The target was acylphosphatase, a small enzyme that hydrolyses acyl phosphates. Its site for the binder, a nanobody, combined a helical face, neighbouring loops and part of a strand.

Target sequence: MEKLRMNVQGRVQGVGFRYMTKMVADQLGVTGSVRNEDDGSVSITAIAPEDIMETFIKKIKDSPSPAGRVTYVDIQEDPLLEETEQFKVIQ

Starting nanobody: QWQLVESGGGLVQAGGSLRLSCTASGFISRIDGIGWYRQTAGNEREWVAFIFRDGTLVYADSVKGRFTISRDNAKNTVYLQMNSLKPEDTAVYYCAATRVSESYGSWGQGTPVTVSS

Structure prediction before any mutation:
């Protein structure tokens, strides 16, 4: 199981990005969370096996929203993330 | 070949209502999410409302309580009921769909909506 924090920059707020990220996560079996940040970025926590995580990251970089555009993704390991049973959109 | 066509736009006075339709050439039950975006002149498209395969409905804050998205699988159609329209709702409205297995959405011509004061 990999445990990652991601910060996603680009045109990622106001385009349905968080909800479509949840759609992708649920279909792949990724758990964690997604939230908007005050600086216009989106923060993601993600827990999944390595091969599933690689697919998830690729989907995020390509933007799950048709109106979105991802310009940069910062990815850091966080082994202290608590395992959860679902992927949640945080307000 | 999968294609979406928007219709139902027009000119309406503030406080009025319109219903937009999005008709698909394929079965919309195969689509993971489908919904509406809108674009004003000089701006990028913004999200309005989406309905997902599992029945989840999500709305932009600016339209909550005024707009309702629904689907009719027998007609391959998704609707956007727009009530209590404001001049700020003036835009070209686009239908879009997404699937997890595809990394893109395609845009149609859109249906223009003008809300006059």
């Amino acid at each position: 199981m990999e445990k990652l924090r991601m910060n996603v920059q680009g045109r990622v707020q106001g385009v349905g990005f968080r909800y479509m990220t949840k759609m992708v996560a649920d279909q792949l079996g990724v758990t964690g969370s997604v939230r908007n940040e005050d600086d216009g970025s989106v923060s993601i926590t993600a827990i999944a096996p390595e091969d599933i995580m690689e697919t998830f990251i690729k989907k995020i970089k390509d933007s799950p929203s048709p109106a979105g555009r991802v310009t940069y993704v910062d990815i850091q390991e966080d082994p202290l993330l608590e395992e959860t049973e679902q992927f949640k959109v945080i307000q | 070949q999968w294609q979406l066509v928007e219709s139902g736009g027009g000119l309406v006075q503030a406080g009025g209502s319109l219903r937009l339709s999005c008709t698909a050439s394929g079965f919309i039950s195969r689509i993971d999410g489908i919904g509406w975006y809108r674009q004003t002149a000089g701006n990028e498209r913004e999200w309005v409302a989406f309905i997902f395969r599992d029945g989840t409905l999500v709305y932009a804050d600016s339209v909550k309580g005024r707009f309702t998205i629904s689907r009719d699988n027998a007609k391959n159609t998704v609707y956007l009921q727009m009530n209590s329209l404001k001049p700020e709702d003036t835009a070209v409205y686009y239908c879009a769909a997404t699937r997890v297995s595809e990394s893109y959405g395609s845009w149609g011509q859109g249906t223009p909506v003008t809300v006059s004061s």

All structures and binding effects here were computed, not measured. Numbering is sequential along each chain rather than by an antibody scheme.

At the start, the binder's CDR loops covered the target's helical residues Tyr19, Met20, Met23 and Gln27. Its framework met target Arg11 and the target loops at Gly14 to Gly16 and Ser65 to Ala67. Each trial made substitutions in the reference, meaning the best binder so far.

## Trial 1: Asp32Ala

With Asp32Ala in CDR1, predicted binding was poorer. Asp32 had rested against target Met23 and hydrogen-bonded to target Gln27. Alanine's side chain cannot make that bond, a plausible cost, although the variant could not be placed reliably.

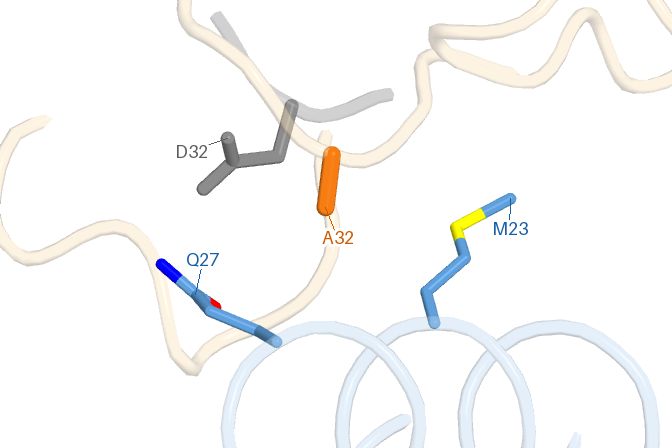
Asp32Ala, with the old side chain gray, the new one orange, and target Met23 and Gln27 blue. In every panel, a dashed line is a polar contact in that particular model; the text goes by what most predictions agree on, which may be fewer bonds.

## Trial 2: Asp32Trp

Relative to the reference, Asp32Trp greatly reduced predicted binding. No dependable pose emerged, but the indole may have fitted poorly where the small carboxylate had met target Gln27.

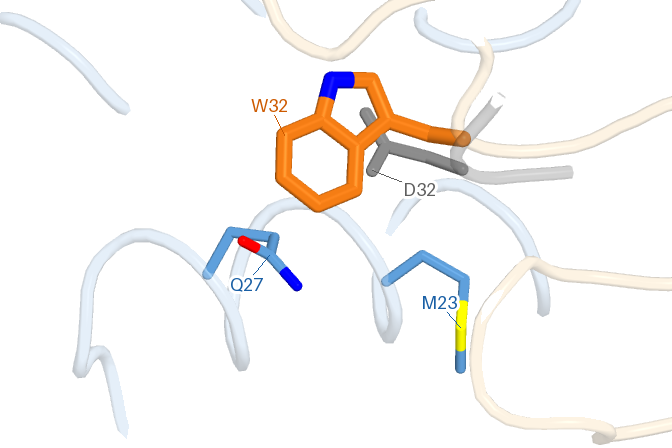
Asp32Trp beside target Met23 and Gln27.

## Trial 3: Ser101Ala and Ser103Met

With Ser101Ala and Ser103Met in CDR3, the binder's modelled hold loosened. Ser101 had only grazed target Lys59, and Ser103 had lacked a consistent partner. Those contacts did not explain the loss, and the new ones were uncertain.

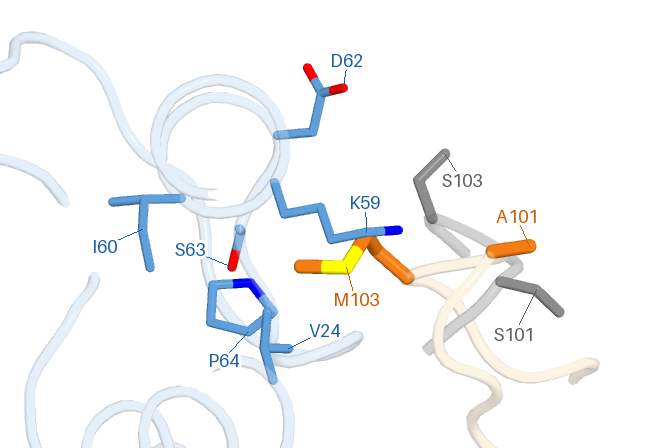
Ser101Ala and Ser103Met with target Val24, Lys59, Ile60, Asp62, Ser63 and Pro64.

## Trial 4: Asp32Tyr

When Asp32Tyr was made, binding was expected to be poorer. Tyrosine can hydrogen-bond, but its hydroxyl perhaps lay too far out to replace aspartate's link to target Gln27. Its placement remained unresolved.

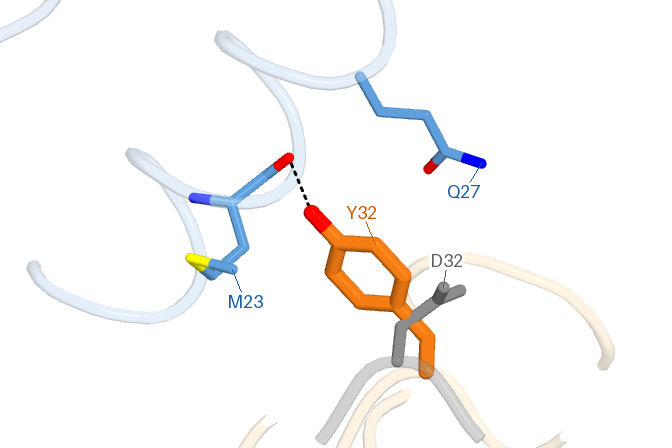
Asp32Tyr beside target Met23 and Gln27.

## Trial 5: Arg30Asp and Asp32Glu

Together, Arg30Asp and Asp32Glu in CDR1 sharply reduced predicted binding. Arg30 had made no stable target contact, while glutamate kept the charge at position 32 on a longer arm. Without a trustworthy pose, neither the charge reversal nor the added length could be singled out.

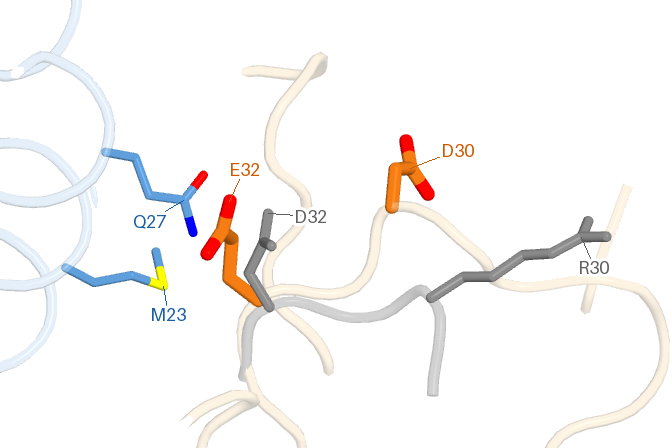
Asp32Glu and Arg30Asp laid onto the reference pose, with target Met23 and Gln27.

## Trial 6: Asp32Gln and Ser101Asp

With Asp32Gln and Ser101Asp, the computed hold loosened greatly. One lengthened and neutralised the partner of target Gln27, and the other put an acid near target Lys59. A salt bridge there was conceivable, but no reliable structure supported one.

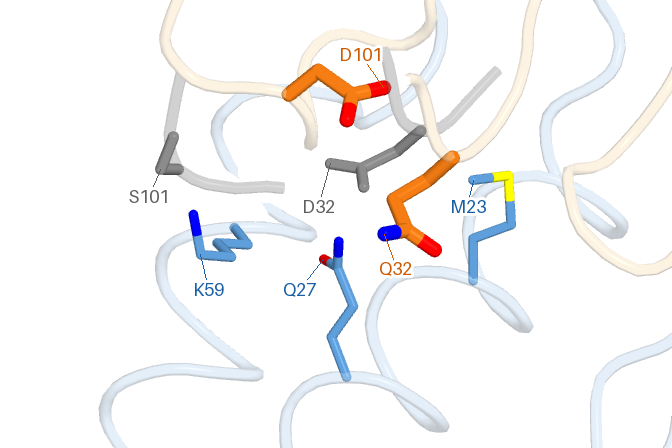
Asp32Gln and Ser101Asp with target Met23, Gln27 and Lys59.

## Trial 7: Val58Leu and Val100Leu

After Val58Leu in CDR2 and Val100Leu in CDR3, binding was predicted to be poorer. Val58 had touched target Tyr19, and Val100 had lain against target Met23 and Gln27. Leucine's extra reach may have disturbed either fit, though the new arrangement was unclear.

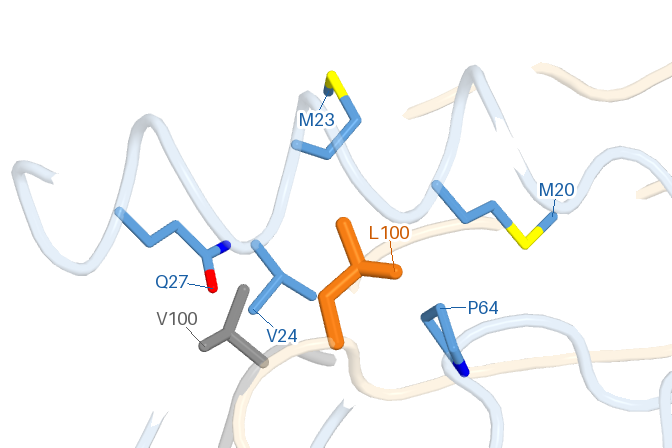
Val100Leu among target Met20, Met23, Val24, Gln27 and Pro64.

## Trial 8: Thr98Arg

The effect of Thr98Arg in CDR3 was a large reduction in predicted binding. Thr98 had sat against target Met23. The variant had no convincing pose, possibly because a long, charged side chain was ill suited to that nonpolar surface.

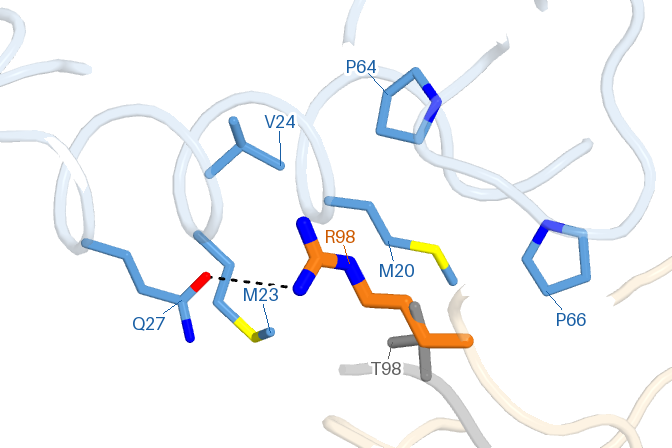
Thr98Arg with target Met20, Met23, Val24, Gln27, Pro64 and Pro66.

## Trial 9: Val100Thr

With Val100Thr, the modelled grip became far looser. Threonine nearly matches valine in shape, so the likely cost was a hydroxyl replacing a methyl near target Met23 and Gln27. The new contacts could not be established.

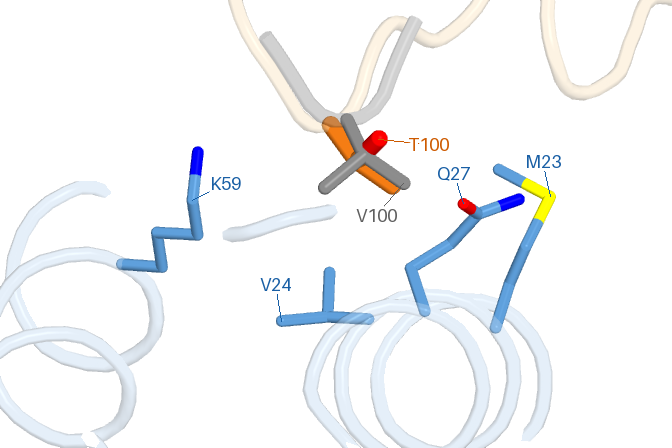
Val100Thr with target Met23, Val24, Gln27 and Lys59.

## Trial 10: Ser101Glu

Once Ser101Glu was introduced, binding was expected to be much poorer. Glutamate apparently gained nothing from the opposite charge of nearby target Lys59. The pose was uncertain, and serine's faint contact did not account for so large a drop.

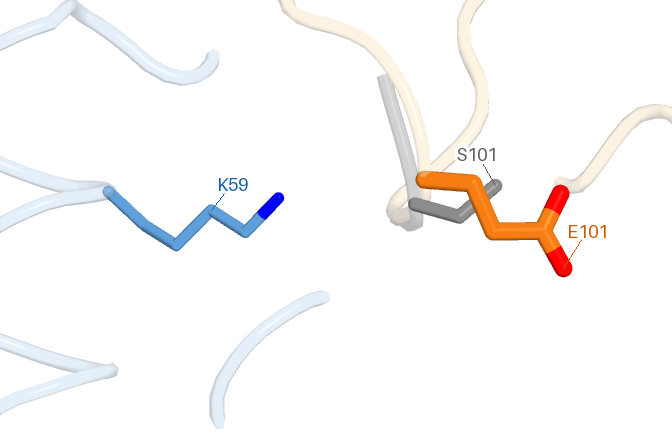
Ser101Glu laid onto the reference pose, beside target Lys59.

## Trial 11: Ala96Val

Ala96Val in CDR3 strongly reduced computed binding. Alanine's methyl had nestled against target Pro66. The variant could not be positioned with confidence, but a branched side chain may have crowded that rigid ring.

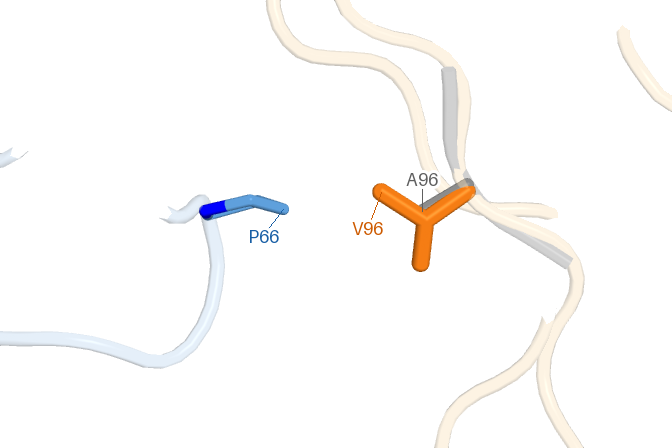
Ala96Val laid onto the reference pose, beside target Pro66.

## Trial 12: Ser101Gly

With Ser101Gly, the predicted hold weakened greatly. Serine had offered little contact with target Lys59 to lose, so added flexibility in CDR3 was a possible cause. No settled pose was available to check this.

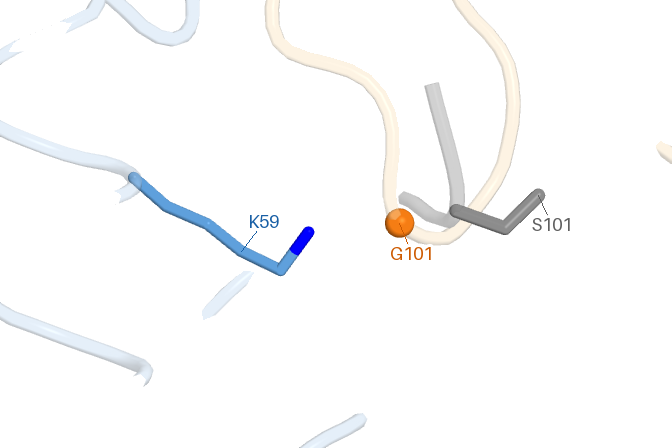
Ser101Gly beside target Lys59.

## Trial 13: Ala96Met and Val100His

When Ala96Met and Val100His were combined, predicted binding was far poorer. Methionine added bulk where alanine had met target Pro66, and histidine brought a polar ring where valine had met target Met23. Either could have been responsible, and the geometry stayed unresolved.

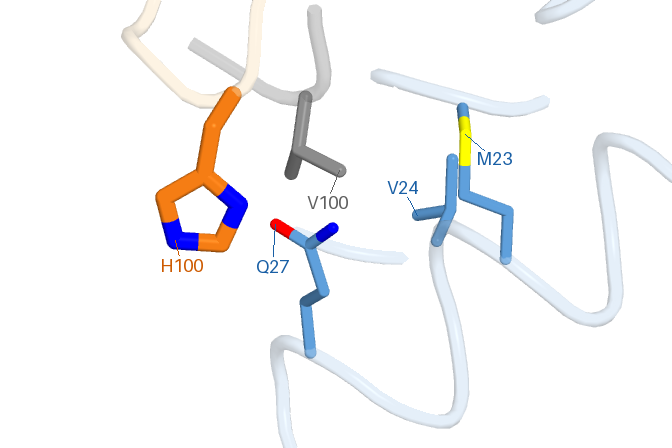
Val100His laid onto the reference pose, with target Met23, Val24 and Gln27.

## Trial 14: Phe52Met

Phe52Met in CDR2 did essentially nothing to predicted binding, and the starting design remained the reference. Phenylalanine had covered target Tyr19, Met20 and Met23, of which methionine kept only Tyr19. Binder Tyr37 also lost its hydrogen bonds to target Ser65 and the target Val15 backbone. The contacts did not explain why these losses were tolerated.

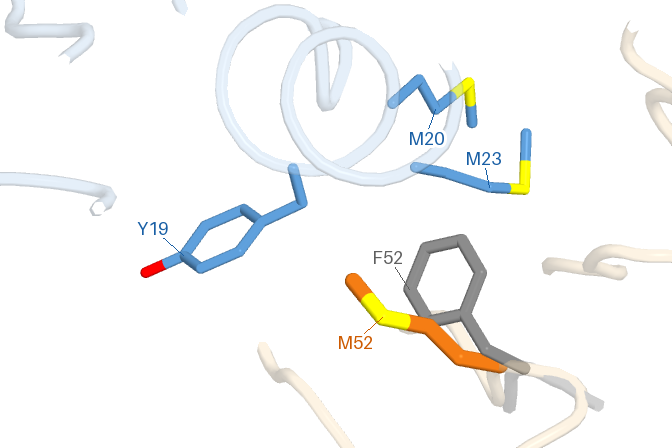
Phe52Met with target Tyr19, Met20 and Met23.

## Trial 15: Gly105Ala

With Gly105Ala in CDR3, the modelled hold tightened, and the variant became the reference. Glycine had made no lasting contact, whereas alanine pressed against target Pro66, probably a good nonpolar match for its methyl.

The backbone hydrogen bond to target Lys59 also passed from binder Val100 to Ser101. Binder Thr98 lost contact with target Met23, as did binder Val100 with target Gln27.

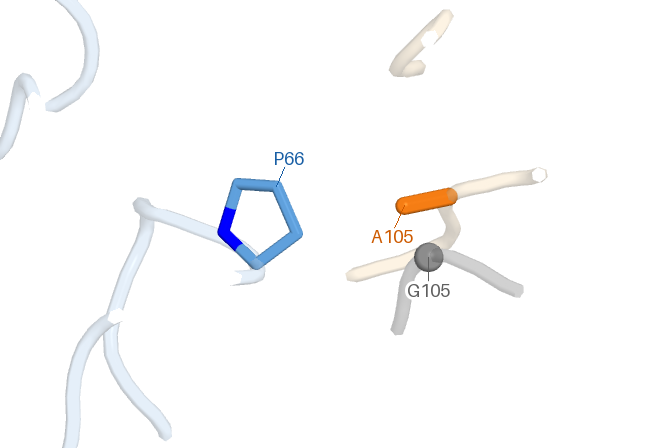
Gly105Ala beside target Pro66.

## Trial 16: Asp32Ser

When Asp32Ser was added to the new reference, predicted binding was poorer, so aspartate stayed. Asp32 had hydrogen-bonded to target Gln27, but serine merely brushed target Met23 and Gln27. Although polar, it was probably too short to keep the bond.

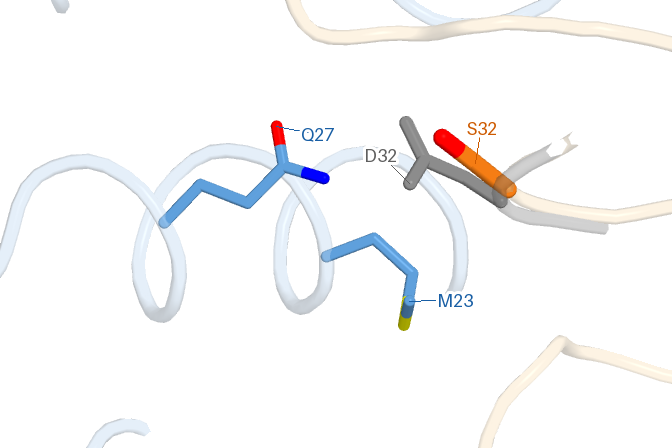
Asp32Ser beside target Met23 and Gln27.

## Trial 17: Arg30Ser and Ser101Tyr

Arg30Ser with Ser101Tyr improved computed binding, and both were carried forward. Tyr101 kept the backbone hydrogen bond to target Lys59 and added packing against target Gln27, Leu28 and Lys59. Position 30 had no regular partner before or after.

Meanwhile, binder Asp32 lost its bond to target Gln27, and binder Val100 lost a contact with target Val24. The tyrosine's broad surface may have outweighed these losses, but neither substitution was tested alone.

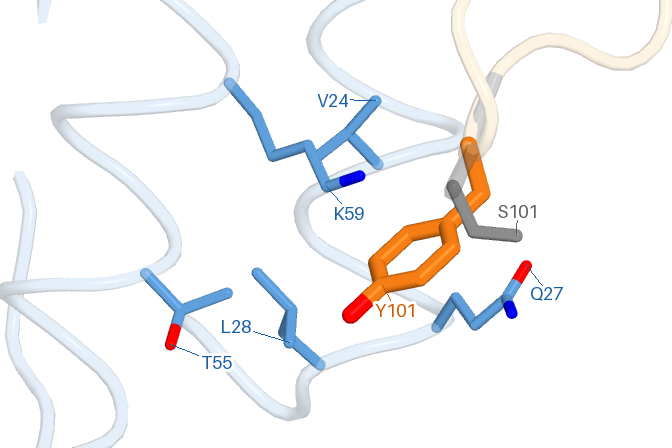
Ser101Tyr with target Val24, Gln27, Leu28, Thr55 and Lys59.

## Trial 18: Gly33Trp

With Gly33Trp in CDR1, the predicted hold tightened greatly, and the substitution was kept. Glycine had lacked any persistent contact, while tryptophan reached target Met20, Met23 and Pro66. Its indole seemingly filled a hydrophobic gap between the helix and the loop.

Binder Asp32 regained its bond to target Gln27, and binder Trp47 and Phe50 gained contact with target Tyr19 and Gly16, respectively. In exchange, binder Val100 left target Met20 and Met23, and binder Tyr101 left target Gln27.

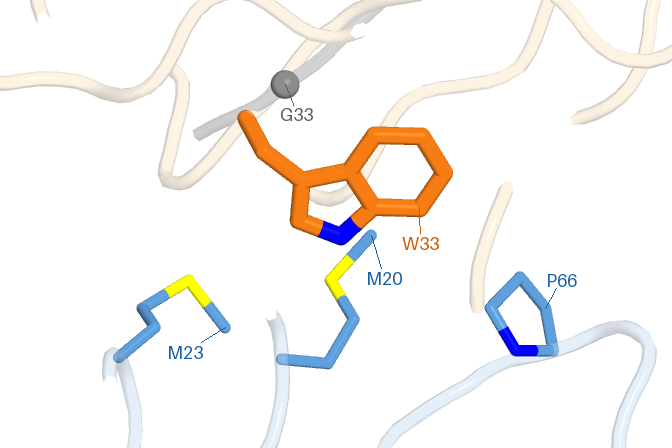
Gly33Trp with target Met20, Met23 and Pro66.

## The resulting design and what the predictions favored

The best design overall carried Arg30Ser, Gly33Trp, Ser101Tyr and Gly105Ala, and was predicted to bind far better than the start, with a confidently modelled interface.

Final nanobody: QWQLVESGGGLVQAGGSLRLSCTASGFISSIDWIGWYRQTAGNEREWVAFIFRDGTLVYADSVKGRFTISRDNAKNTVYLQMNSLKPEDTAVYYCAATRVYESYASWGQGTPVTVSS

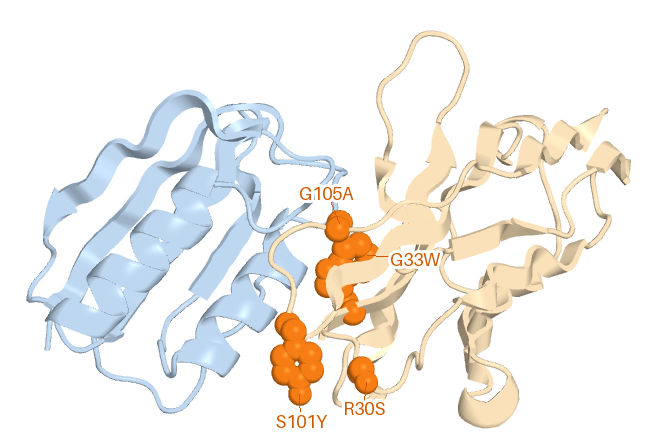
The final complex, with the target pale blue, the binder pale orange, and side chains that differ from the start as orange spheres.

The predictions favored aromatic and nonpolar cover for target Tyr19, Met20 and Met23, supplied by binder Trp33, Phe50, Phe52 and Val58, with methionine tolerated at 52. Around target Pro66, they favored alanine at binder positions 96 and 105, alongside the rings of binder Trp33, Tyr37 and Trp107. Aspartate was the preferred side chain at 32, facing target Gln27. Tyrosine at 101 was favored in combination with serine at 30.

The framework contacts were never varied. Binder Glu44 formed a salt bridge with target Arg11, which also hydrogen-bonded to the backbone of binder Arg45. Binder Trp47 paired backbones with target Gly14, and binder Tyr37 hydrogen-bonded to target Val15 and Ser65.

The predictions disfavored replacing Asp32, as well as valine at 96, arginine at 98, threonine at 100, and glutamate or glycine at 101. Bulk had to be placed precisely: tryptophan at 32, replacing a polar partner, was strongly disfavored, while at neighbouring 33, where it met nonpolar surface, it was strongly favored.